Substitutions in a nanobody modelled against Nocardia RsbW

The target was the serine/threonine-protein kinase RsbW from Nocardia: MNEWAAGSPVRTSSVGVRVPADLSQLTMLRALAETVALIADFALDEVTDIRVALDEIATALIAAAVPGSELDCDFGYDDGAMTVRVAAVADVEDALDEDGFGWHVLRTITRTLEARTEAFDAARRGYPVTVEFCRARGGADDG

The starting binder was a 113-residue nanobody: EVQLVESGGGVVQPGGSLRLSCVASRITIGNNIMAWYRQTPGNQRDWLATITSSGSIQYADSVKGRFTVSRDNAKNTVYLQMNSLRPEDTALYYCRDFTYNYWGQGTLVTVSS

The site was mostly helical. One target stretch, from Leu44 to Glu56, was rich in acidic residues, while another presented Phe101, His104, Val105, Thr108 and Ile109, a largely uncharged surface. Numbering is sequential along each chain and follows no antibody scheme. All structures and outcomes here were computed, with effects judged by a prediction model's interface score and never confirmed by experiment. Each trial was compared with the parent, the best design up to that point.

The first trial, Q58N, shortened a CDR2 glutamine that lay against the target's Thr108 and hydrogen-bonded to it. The substitution was predicted to be harmless, though no improvement, and was not kept. Asn58 retained the contact without the hydrogen bond, suggesting that the bond contributed little.

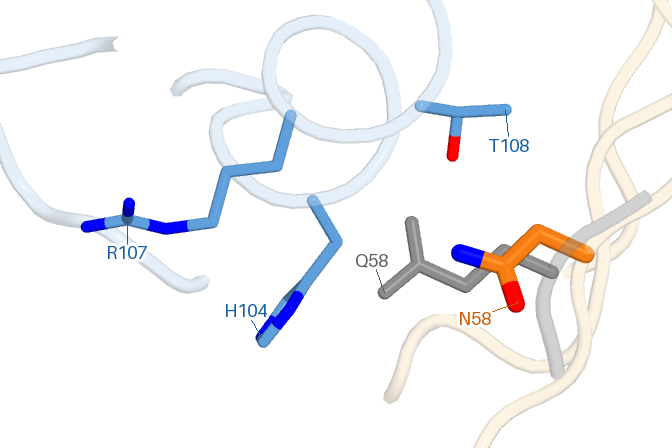
Q58N near the target's His104, Arg107 and Thr108, with the old side chain gray, the new one orange and target residues blue. In every panel, a dashed line is a polar contact in that particular model; the text counts only contacts that most of the models share.

I33R replaced a CDR1 isoleucine resting on the target's Asp49, Val52 and Ile109. It was expected to hurt, and the model could not place the variant reliably. Despite the nearby aspartate, a long charged side chain probably suited the aliphatic neighbours poorly.

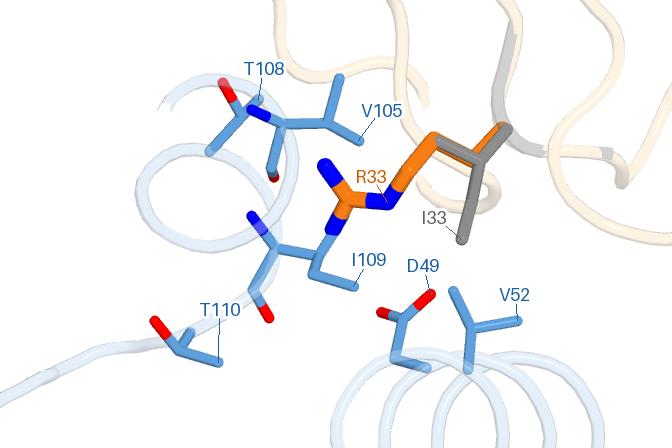
I33R laid onto the parent's pose, near the target's Asp49, Val52 and Ile109.

In CDR3, F98K exchanged a ring that touched the target's Val52, Glu56, Gly102 and Val105 for a lysine. The variant was less likely to bind, by the model, and its placement was uncertain. A flexible, charged chain presumably could not replace the ring's cover over the valines.

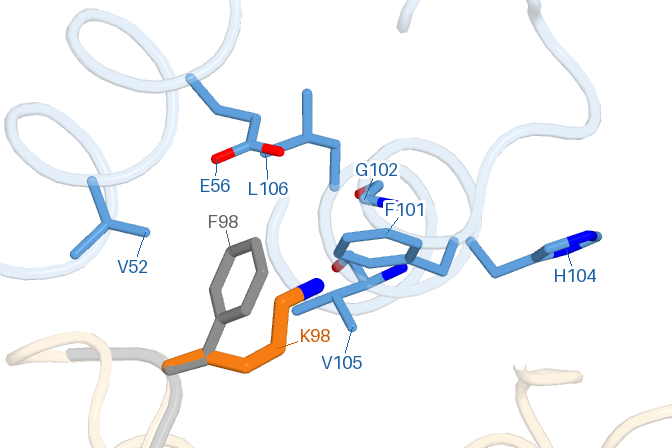
F98K laid onto the parent's pose, near the target's Val52, Glu56 and Val105.

The next trial combined F98L, at that same ring, with Y100R, at a CDR3 tyrosine that had no consistent target contact. The pair was inferior by the score. No dependable pose emerged, and the trial could not divide the loss between the substitutions.

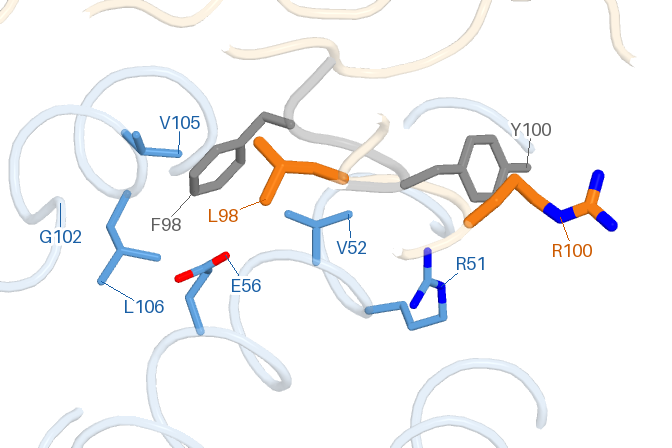
F98L and Y100R near the target's Arg51, Val52, Glu56 and Val105.

R96K changed a CDR3 arginine that leaned on the target's Phe101. It was predicted to be very helpful and gave the new parent. Lys96 formed a salt bridge with the target's Glu56. Since both side chains are positive, the gain probably came from geometry, with the compact amine reaching the carboxylate more readily than the guanidinium had.

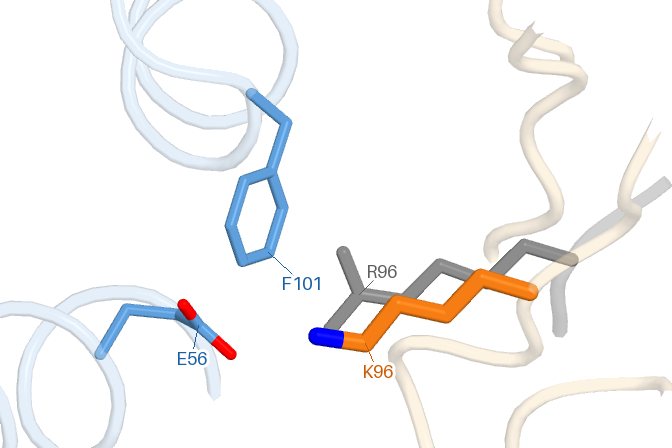
R96K with the target's Glu56 and Phe101.

S53V altered a CDR2 serine in contact with the target's Asp45. It was predicted to be harmful and was dropped. Val53 touched the target's Asp45 and Thr48, and the binder's Ser54 also reached Asp45, so lost contact was not the explanation. A branched, nonpolar group may have been awkward against this acidic surface.

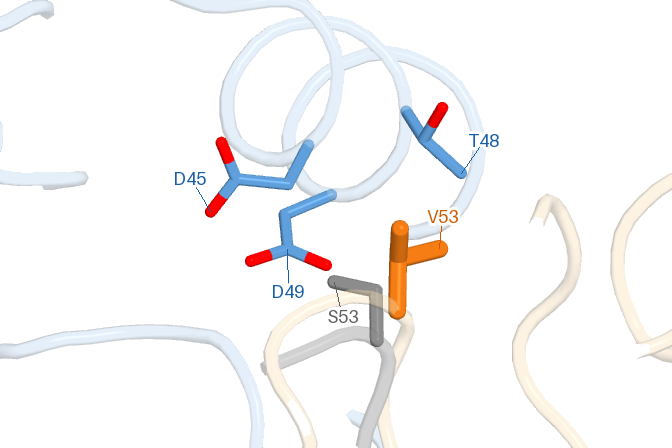
S53V near the target's Asp45, Thr48 and Asp49.

A35M and S53N then came together, enlarging a CDR1 alanine that grazed the target's Val105 and the serine beside its Asp45. The variant was much less likely to bind, by the model, which found no convincing arrangement. Either added bulk could have caused crowding.

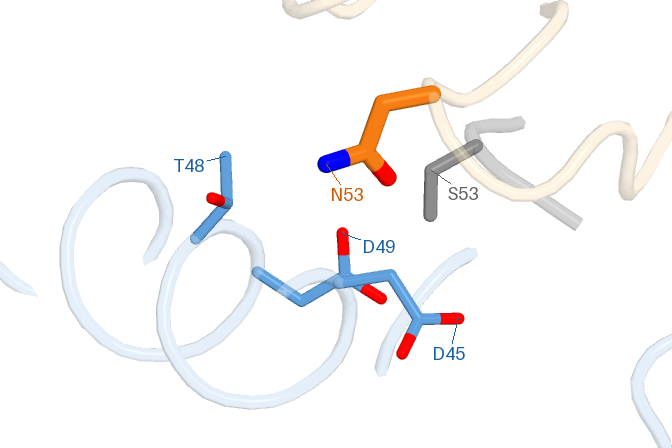
S53N near the target's Asp45, Thr48 and Asp49.

F98L was tried alone, again removing the ring from the target's Val52, Glu56, Gly102 and Val105. It was expected to hurt badly, and the pose was unresolved. Because leucine is also hydrophobic, the position seemed to need phenylalanine's size or flat shape as well.

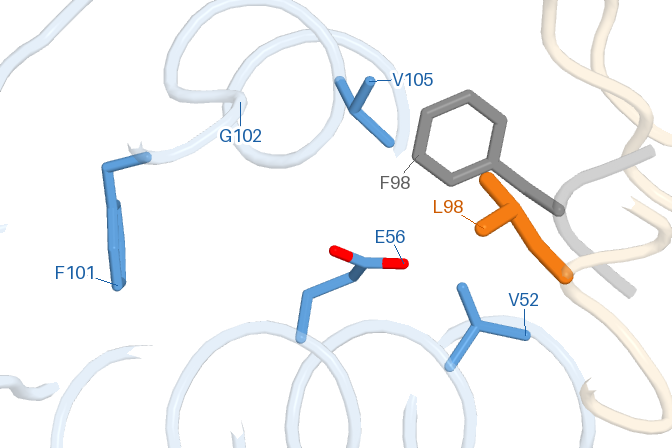
F98L near the target's Val52, Glu56, Gly102 and Val105.

T99V swapped a hydroxyl for a methyl at a CDR3 residue whose backbone hydrogen-bonded to the target's Arg51. It was superior by the score and was carried forward. The backbone bond survived, and the binder's Asn31 gained a hydrogen bond to the target's Thr48, which the binder's Ile33 now also touched. In CDR2, Ser54 took over from Ser53 against the target's Asp45. The benefit may have come from a small reseating of the loops.

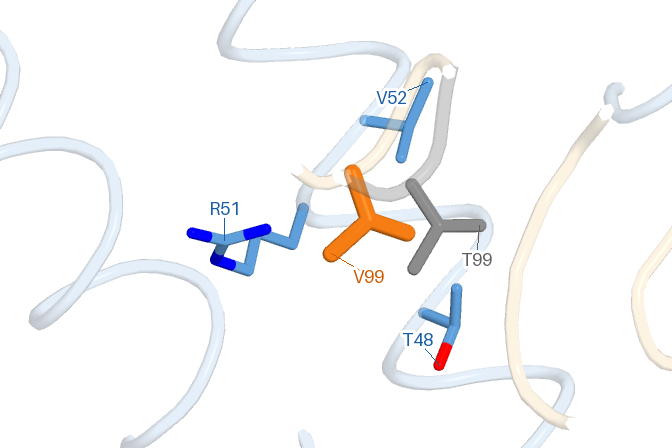
T99V near the target's Thr48, Arg51 and Val52.

S53R put arginine where the serine now only skimmed the target's Asp45, Thr48 and Asp49. It was predicted to be very harmful. Arg53 did form a salt bridge with Asp49 and a hydrogen bond to the Asp45 backbone. However, the binder's Asn31 lost its bond to Thr48, and its Ile33 left both Thr48 and Asp49. The large side chain apparently made its contacts at CDR1's expense.

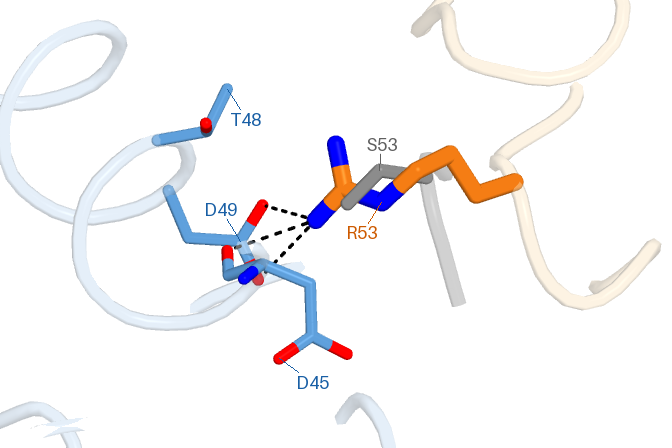
S53R near the target's Asp45, Thr48 and Asp49.

A35S and Q58G were made together, at the alanine grazing the target's Val105 and the glutamine bonded to its Thr108. The pair was expected to help, and both entered the parent. Ser35 and Gly58 touched those same residues only lightly. Elsewhere, the binder's Thr52 settled against Thr108 and its Ser53 bonded to the target's Asp45 backbone, while its Ile33 left the target's Ile109 and its Asn101 lost a bond to the target's Asp55. CDR2 may have seated more closely, but neither substitution could be credited alone.

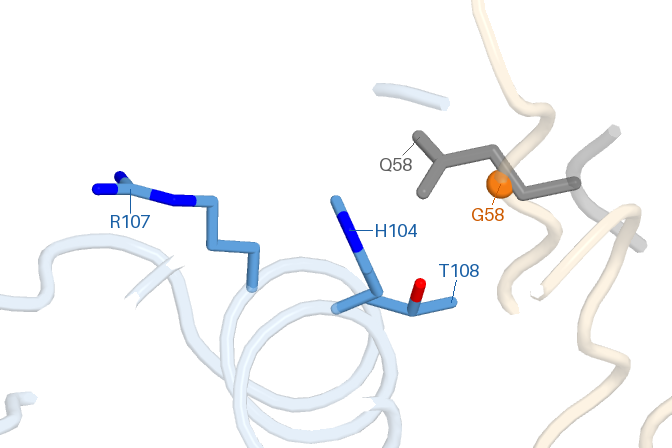
Q58G near the target's His104, Arg107 and Thr108.

S53K replaced a serine that by now touched the target's Asp45 and Thr48, bonded to the Asp45 backbone, and bonded through its own backbone to Asp49. The variant was far inferior by the score. Lys53 kept the contacts but neither hydrogen bond, and the binder's Asn31 and Ser54 also lost bonds. Like valine and arginine, lysine was probably too large here.

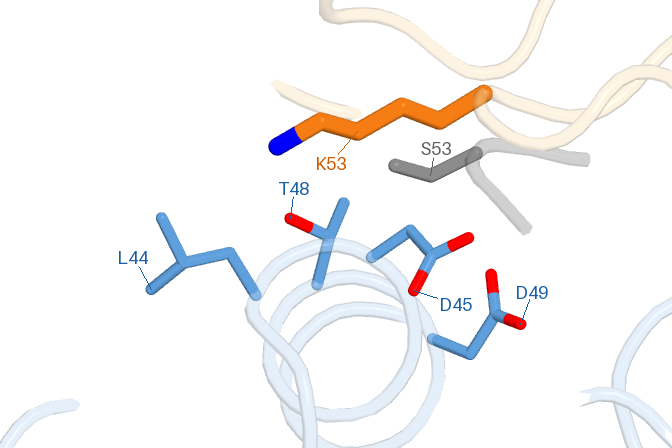
S53K near the target's Leu44, Asp45, Thr48 and Asp49.

I57P and V99T changed a CDR2 isoleucine brushing the target's Thr108 and the valine now only loosely near its Thr48, Arg51 and Val52. Together they were expected to hurt severely, and no trustworthy pose resulted. Proline may have distorted the strand, and threonine reversed an earlier gain, but their shares were unknown.

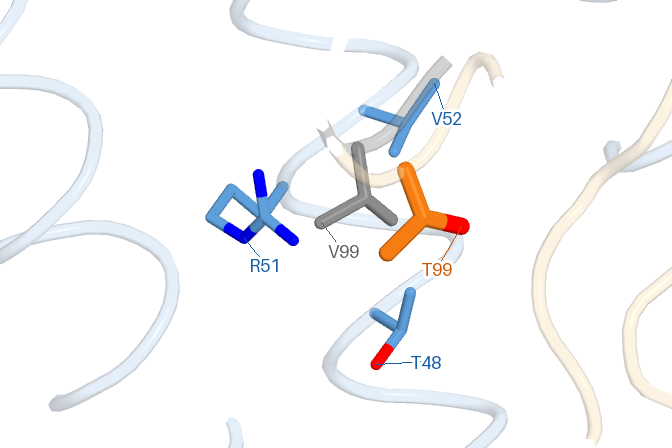
V99T near the target's Thr48, Arg51 and Val52.

F98K was repeated on the current parent, whose ring contacted the target's Val52, Glu56 and Val105. It was predicted to be strongly harmful. Lys98 formed a salt bridge with Glu56 and still touched Val105, but lost Val52. The charge pair seemingly could not repay the loss of broad aromatic contact.

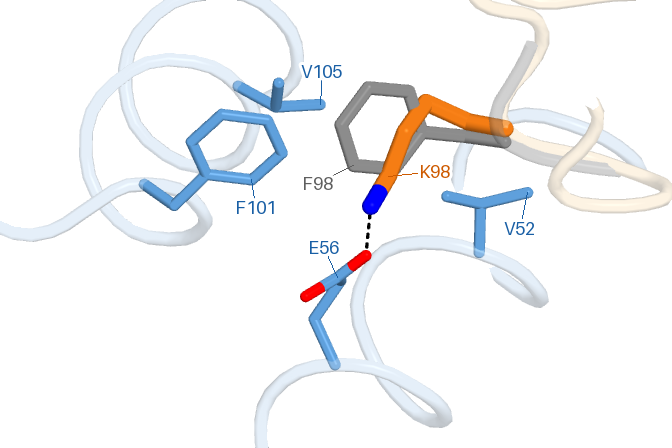
F98K near the target's Val52, Glu56 and Val105.

S54N enlarged a CDR2 serine that touched the target's Asp45 and hydrogen-bonded to its Asp49 and Arg135. The variant was less likely to bind, by the model, and was set aside. Asn54 kept only the Asp45 contact, and the binder's Ser53 lost its hold on the target's Thr48 and Asp49. Asparagine probably reached too far to reproduce the hydroxyl's bonds.

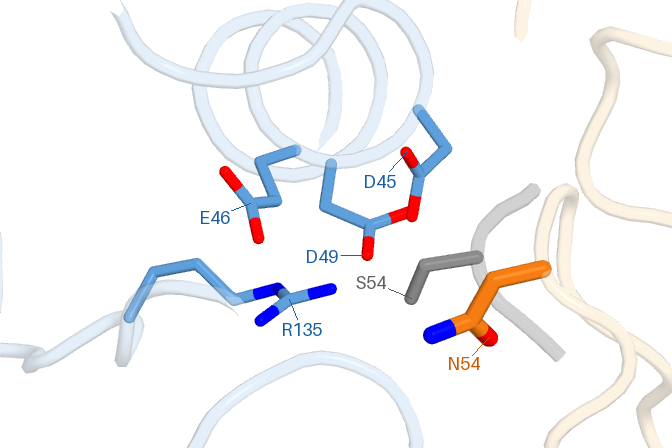
S54N near the target's Asp45, Asp49 and Arg135.

The best design carried A35S, Q58G, R96K and T99V, had a confidently modelled interface, and was far superior to the start by the score: EVQLVESGGGVVQPGGSLRLSCVASRITIGNNIMSWYRQTPGNQRDWLATITSSGSIGYADSVKGRFTVSRDNAKNTVYLQMNSLRPEDTALYYCKDFVYNYWGQGTLVTVSS

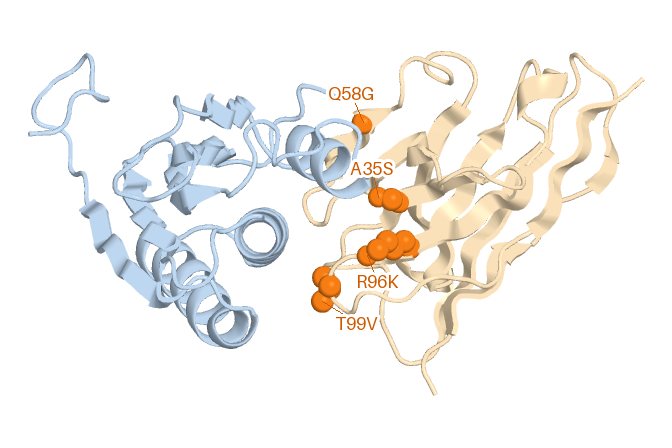
The whole final complex, with the target pale blue, the binder pale orange and side chains that differ from the start as orange spheres.

The predictions favored nonpolar cover over the target's Val52 and Val105, supplied by the binder's Ile33 and especially its Phe98. The framework residues Tyr37, Trp103 and Trp47 contacted the target's Phe101 and His104, though they were never varied. Lysine was preferred to arginine at binder position 96, although the final model showed it against Phe101 without the earlier salt bridge. Valine was preferred to threonine at 99, and Ser35 and Gly58 were favored as a pair.

Against the target's Asp45, Thr48, Asp49 and Arg135, the predictions favored short hydrogen-bonding side chains: the binder's Asn31, Thr52, Ser53 and Ser54. They argued against enlarging either serine, giving up the ring at 98, or putting positive charge at 33, 53 or 98 merely because a target carboxylate lay nearby.